Swapping residues in a minibinder against a bacterial acylphosphatase

The target is a bacterial acylphosphatase: MVRRVSAYYSGMVQGVGFRFTAESIAGDLGVRGWVKNLRDGRVEIVAEAEEGALKDFLGRIEQSLSRYIRDADVKWQEPTGEFSEFRIAF

The starting minibinder is: DIEEEVEEVAEEFLLDLKDFIYFRKMKGLKLTLSALRWFMNDFLKRLAENYSPSVVIEIEIKIQALFKLLSKFFNDDDEEYEDEEERRRKKQ

Co-folded model of the target and the binder:
């Protein structure tokens, strides 16, 4: 079943390869959406995929970047089907 | 003001470059001219989707000048290197 997440990561999360790591994992798992740096220092992800792939995606992000993440605010949402790829956004 | 916007984008480029270098370090990948060229082209593509042609042209000029300076610190034979991790993923 396709699911959607909206996630905000706080901590020392910018300048540590977060967005490129997320893009790489998304490519491996077929996750669609985007990741971007926010002006307040957080990283935001919006992602859609089959539920198992999406959980794997979030888990791999945390495993890879846990030392930089102070807090993660993850909300599960109804999918929109709007994404055709995963990209790093401005 | 185009000059102010170009300066802000140039600062953002340097932060994005730091982010990319850190990403490759975390993956155990060395920074090669091929990887740097990919990153710069990718940044310019994303910039063109979000900024006017005038801003993009000015940033491209700065990026090309920086690439020329940085290339002096790389081995010439690394220019066509594709990392083994990306080759492995493409085979799957």

Every structure and outcome here is a computer prediction, and no binding has been measured.

1. The binder's Tyr22, in helix 1, rests against target Val16 and Tyr68 and hydrogen-bonds to the latter. What happens when Y22G removes its side chain? Prediction: The variant outperforms the starting design in silico and becomes the parent, the design on which further swaps are made. Gly22 only grazes target Val16 and Gly17, but binder Glu12 gains a salt bridge to target Arg19, and binder Lys18 and Asp19 make new contacts with target Gly15. Losing the ring may let the helix settle better against this loop.

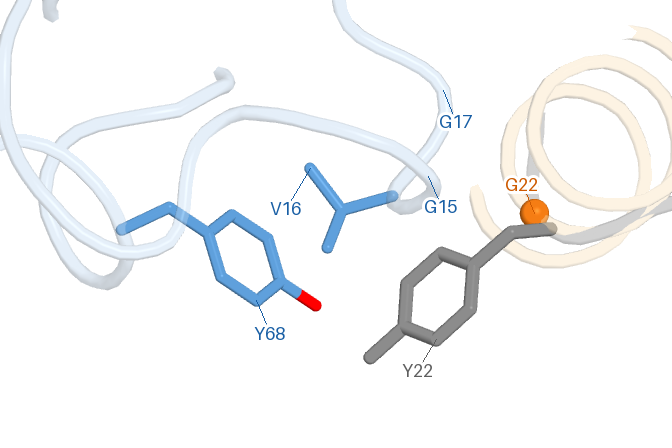
Y22G near target Gly15, Val16, Gly17 and Tyr68, with the old side chain gray, the new residue orange and the target's residues blue. In every panel, a dashed line is a polar contact in that particular model; the text goes by what most predictions agree on, which may be fewer bonds.

2. Binder Asp1 has no lasting target contact, Asp16 forms a salt bridge with target Arg19, and Asn50 in helix 2 lies against target Phe90. How does D1S/D16Q/N50E fare? Prediction: It outperforms the parent in silico, and all three swaps carry forward. Ser1 stays free, and Gln16 trades the salt bridge for glancing contacts. Glu50 still touches Phe90 and pairs with target Arg87, while binder Arg46 gains a hydrogen bond to the backbone of target Ile88. The new charge pair may help, but no swap can be credited alone.

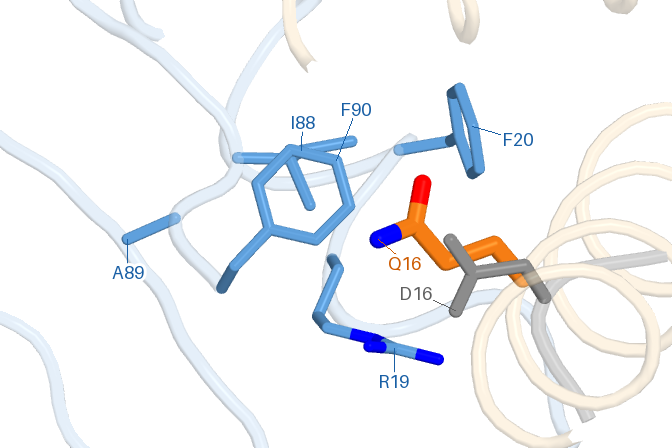
D16Q with target Arg19, Phe20, Ile88, Ala89 and Phe90.

3. Binder Leu15, in helix 1, hydrogen-bonds to target Arg19 through its backbone. What does the smaller, polar side chain of L15S do? Prediction: This variant outperforms the parent in silico and replaces it. Ser15 keeps the backbone bond and also bonds to Arg19 through its side chain. Binder Asp19 trades a backbone partner, target Val16, for target Phe20, and binder Gln16 settles against target Ile88. A hydroxyl probably suits the charged arginine better than leucine's hydrocarbon does.

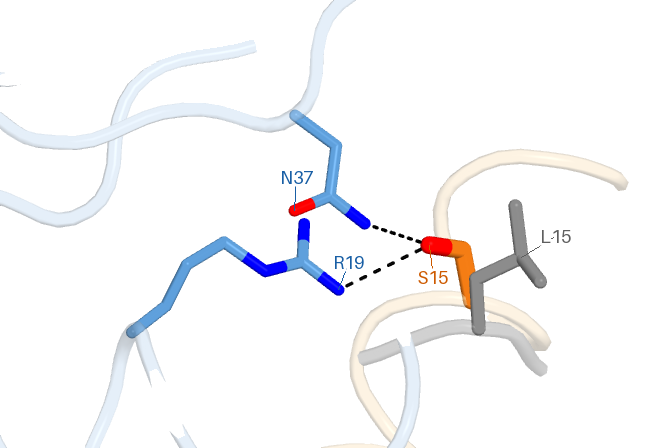
L15S with target Arg19 and Asn37.

4. In helix 2, binder Arg46 hydrogen-bonds to the backbone of target Ile88 and leans on target Phe90. What follows from removing its charge with R46Q? Prediction: The two designs are about level in silico, so the parent stays. Gln46 preserves both contacts and also touches target Arg87, suggesting that the positive charge is dispensable.

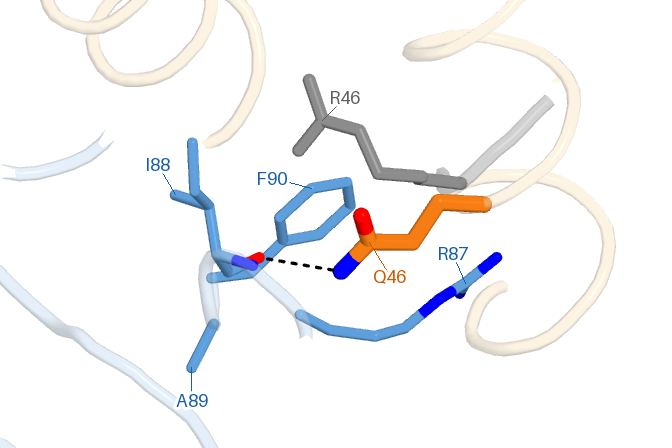
R46Q with target Arg87, Ile88, Ala89 and Phe90.

5. Next door, binder Leu47 also touches target Phe90. How does shortening it with L47V turn out? Prediction: Performance in silico hardly moves, and the swap is dropped. Val47 still reaches Phe90, although binder Arg46 loses its bond to target Ile88. Either hydrophobic side chain seems adequate beside this ring.

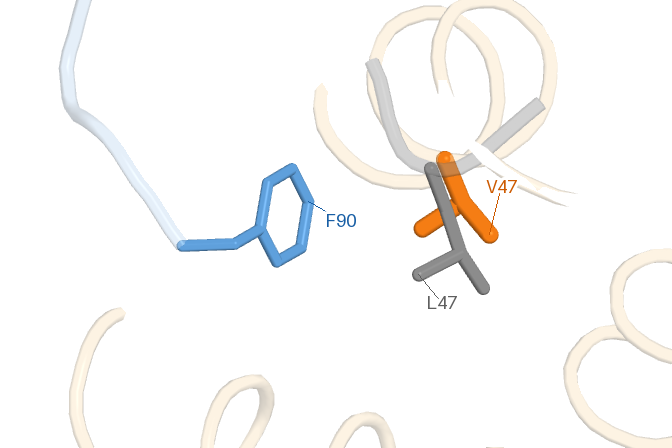
L47V with target Phe90.

6. Binder Arg88, in helix 4, forms a salt bridge with target Asp28. What is the effect of an aromatic ring there, R88Y? Prediction: The variant roughly matches the parent in silico and is not kept. Tyr88 finds no stable partner on the target, so the salt bridge appears to contribute little.

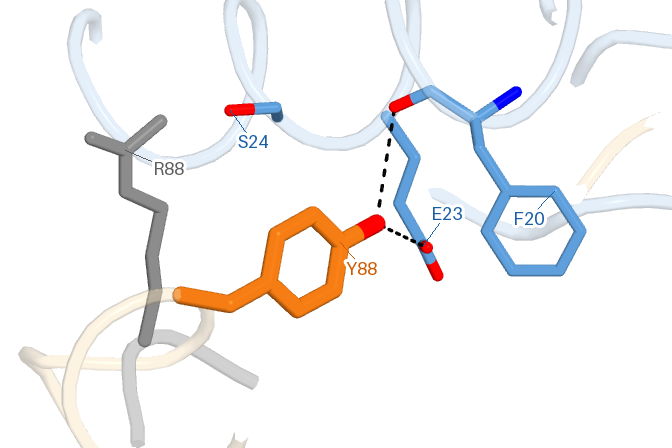
R88Y near target Phe20, Glu23 and Ser24, with the old binder laid onto the new pose.

7. Binder Asp19 hydrogen-bonds to the target backbone at Gly17, Phe18, Arg19 and Phe20. The binder's Phe20 meets the target's Phe20, and binder Met26 touches target Gly17 and Leu65. What comes of D19V/F20M/M26R? Prediction: It underperforms in silico by a wide margin and is discarded. No reliable bound arrangement emerges, so there are no new contacts to read. Valine's side chain cannot accept hydrogen bonds, a plausible cause, but the other swaps may share the blame.

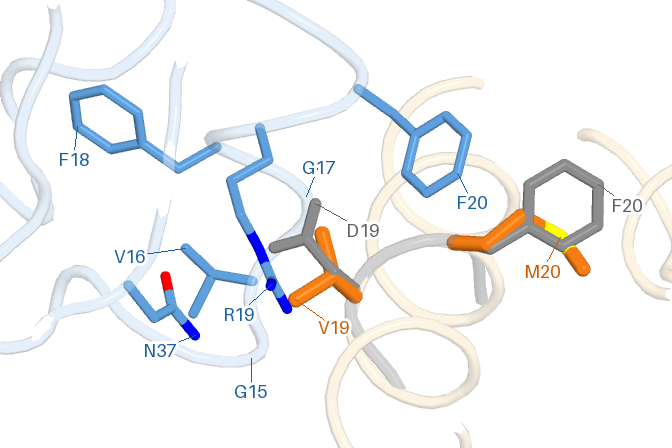
D19V and F20M beside target Gly15 through Phe20 and Asn37, with the variant laid onto the earlier design's pose.

8. Binder Asp19 holds that stretch of backbone, Phe43 lies against target Phe90, and Glu50 touches both Phe90 and target Arg87. How do the chemically modest swaps D19N/F43M/E50D fare? Prediction: The variant heavily underperforms the parent in silico, which remains in place. Its placement on the target is uncertain. Asparagine has aspartate's shape without its charge, which may matter to the backbone NH groups, though the simultaneous changes around Phe90 prevent a firm conclusion.

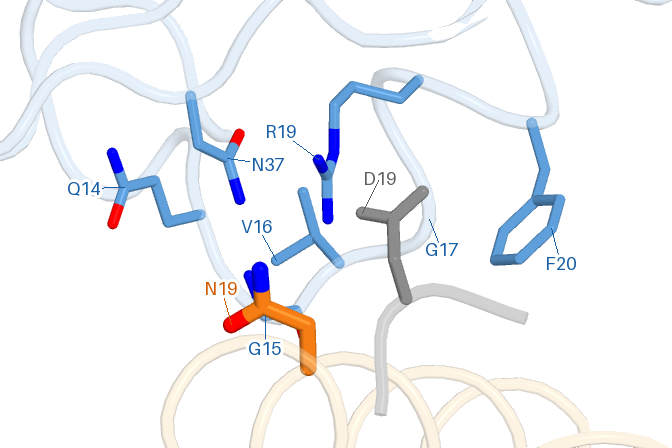
D19N with target Gln14 through Gly17, Arg19, Phe20 and Asn37.

9. Binder Gln16 touches target Ile88, Lys18 touches target Gly15, and Asp19 bonds to the target backbone. What does Q16A/K18F/D19N do to this part of helix 1? Prediction: It greatly underperforms in silico, gives no trustworthy complex and is set aside. D19N has now fared badly with different companions, which casts suspicion on it without isolating it.

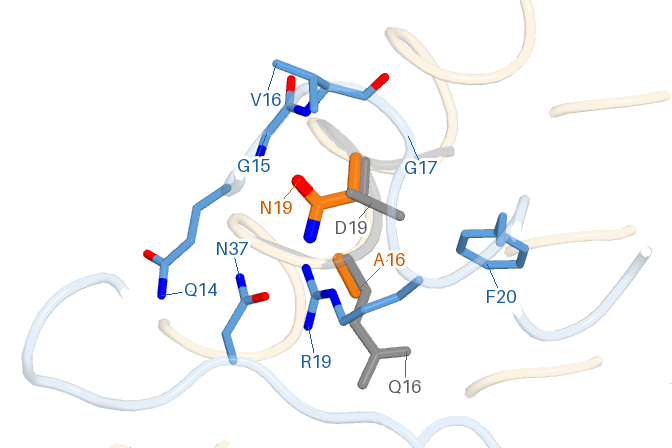
D19N and Q16A near target Gln14 through Gly17, Arg19, Phe20 and Asn37, with the variant laid onto the earlier design's pose.

10. What if D19H alone replaces binder Asp19, the partner of the target backbone from Gly17 to Phe20? Prediction: This single swap underperforms severely in silico, and the parent is retained. Again the binder has no dependable position on the target. Backbone NH groups at the start of a helix, as here, often welcome a compact, negatively charged acceptor. Histidine, asparagine and valine all lack that charge, which could explain every result at this position.

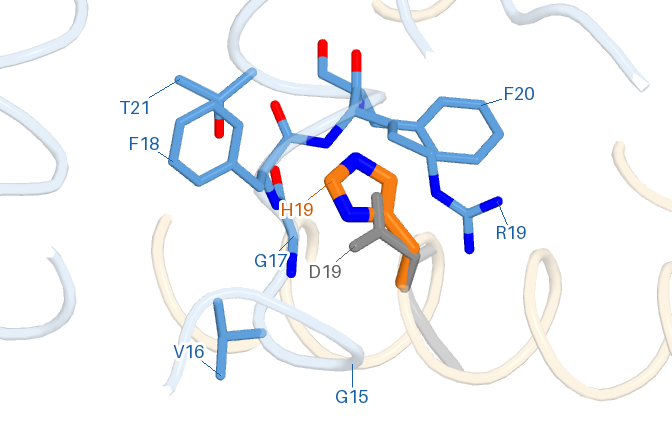
D19H beside target Gly15 through Thr21, with the variant laid onto the earlier design's pose.

11. Binder Phe39, in helix 2, presses against target Phe20. How does the non-aromatic replacement F39I compare? Prediction: It performs about as well as the parent in silico and is not adopted. Ile39 maintains the contact, and binder Asp19 adds backbone hydrogen bonds with target Val16 and Gly17 to no evident benefit. Hydrophobic bulk seems sufficient at position 39.

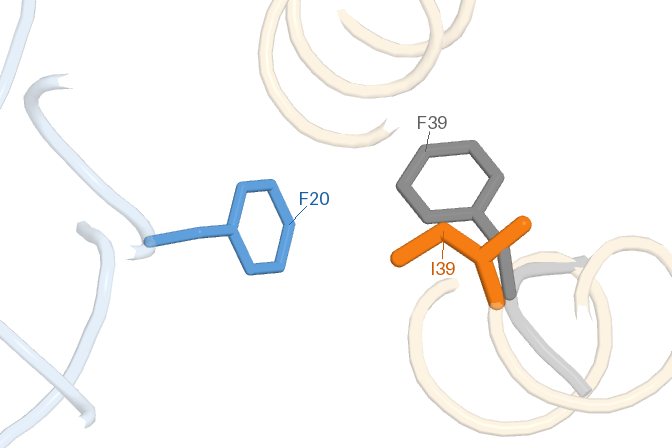
F39I with target Phe20.

12. Binder Arg46 bonds to the backbone of target Ile88 and touches target Phe90. What happens with the nonpolar R46M? Prediction: Little changes in silico, and the parent stands. Met46 loses the hydrogen bond but stays against Phe90, while binder Asp19 regains its bond to target Val16. Together with R46Q, this suggests that neither the charge nor the hydrogen bond at position 46 is essential.

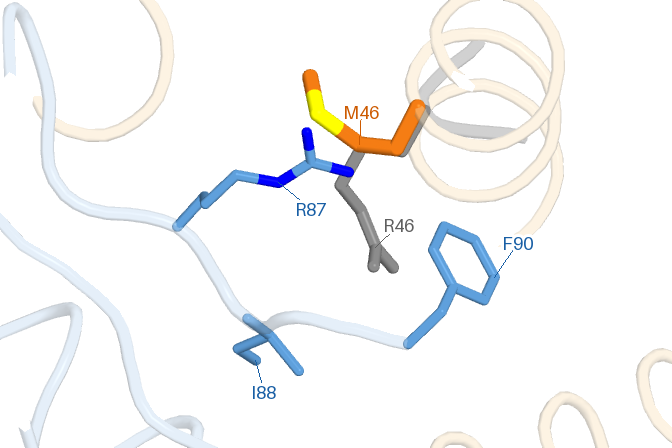
R46M with target Arg87, Ile88 and Phe90.

13. Binder Glu12 pairs with target Arg19, and binder Phe23 covers target Phe20, Thr21 and Ser24. Binder Glu85, in helix 4, has no consistent target contact. What is the result of E12L/F23T/E85N? Prediction: The variant underperforms drastically in silico and is rejected, with no convincing docked structure. Losing the salt bridge, the large ring or both could be responsible.

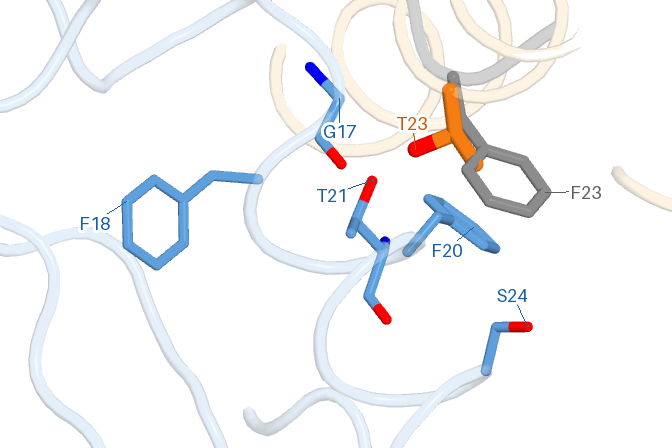
F23T near target Gly17, Phe18, Phe20, Thr21 and Ser24, with the variant laid onto the earlier design's pose.

14. How does R88H fare in place of the binder arginine that pairs with target Asp28? Prediction: It is on a par with the parent in silico, so Arg88 stays. His88 makes no persistent target contact. As with tyrosine, giving up this salt bridge seems to cost little.

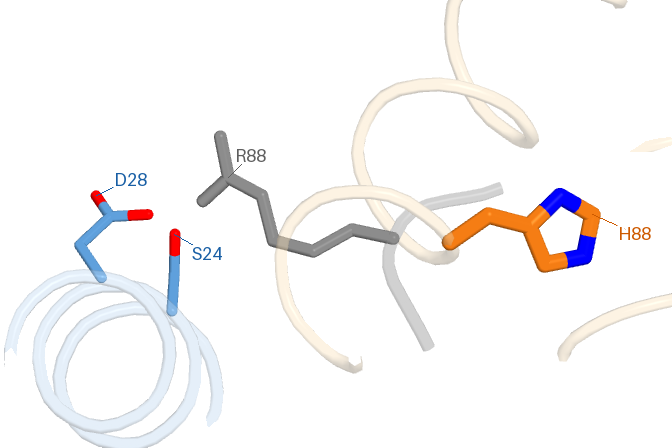
R88H with target Ser24 and Asp28.

15. Binder Phe23, in helix 1, lies across target Phe20, Thr21 and Ser24. What does the polar swap F23Q do by itself? Prediction: In silico it underperforms by a long way, and Phe23 is kept. Gln23 touches target Gly17 and Phe20 and hydrogen-bonds to Thr21, but the Ser24 contact disappears, and binder Glu50 no longer rests on target Phe90. The new hydrogen bond apparently cannot replace a broad nonpolar face, a reading that also fits the variant containing F23T.

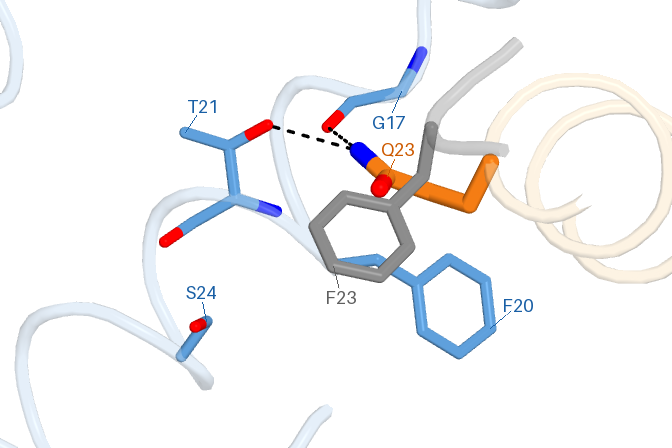
F23Q with target Gly17, Phe20, Thr21 and Ser24.

16. Binder Arg89, in helix 4, touches target Glu23 and forms a salt bridge with it. What follows from R89Q? Prediction: The variant and parent come out much the same in silico, and the swap is left behind. Gln89 has no regular target contact, so this charge pair also looks optional.

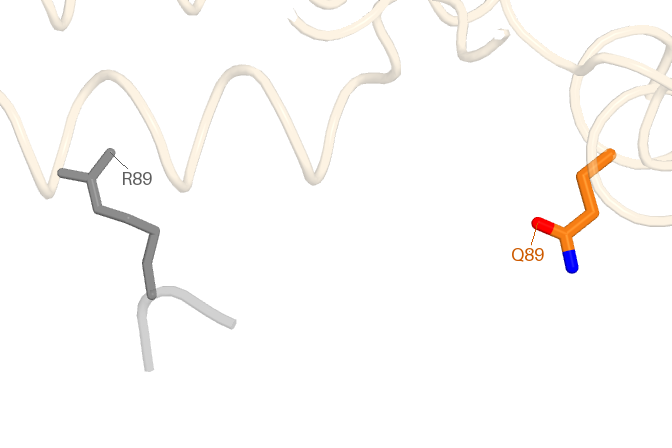
R89Q, with the old binder laid onto the new pose and no target residue close enough to be drawn.

The best design overall is variant 3, carrying D1S/L15S/D16Q/Y22G/N50E. It far outperforms the starting design in silico, and its interface is predicted with confidence. Its sequence is: SIEEEVEEVAEEFLSQLKDFIGFRKMKGLKLTLSALRWFMNDFLKRLAEEYSPSVVIEIEIKIQALFKLLSKFFNDDDEEYEDEEERRRKKQ

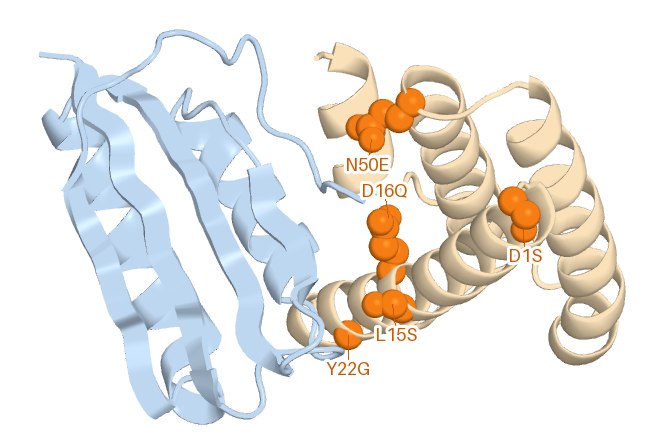
The final complex, with the target pale blue, the binder pale orange and side chains that differ from the start shown as orange spheres.

Against this target, the predictions most strongly favor two features of binder helix 1: an aspartate at position 19 to meet the target backbone from Gly17 to Phe20, and a large hydrophobic ring at 23 over target Phe20, Thr21 and Ser24. They also prefer serine to leucine at 15, beside target Arg19, and glycine to tyrosine at 22, beside the target's Val16 loop.

Binder helix 2 supplies packing against target Phe20 and Phe90 with more latitude: phenylalanine or isoleucine at 39, leucine or valine at 47, and arginine, glutamine or methionine at 46. Binder Glu12, Phe20, Met26, Phe43 and Glu50 also contact the target, but were changed only in combinations, so their individual worth is unknown. The salt bridges from binder positions 88 and 89 each appear expendable. Above all, the predictions argue against giving up the carboxylate at binder position 19 or trading the ring at 23 for a smaller polar side chain.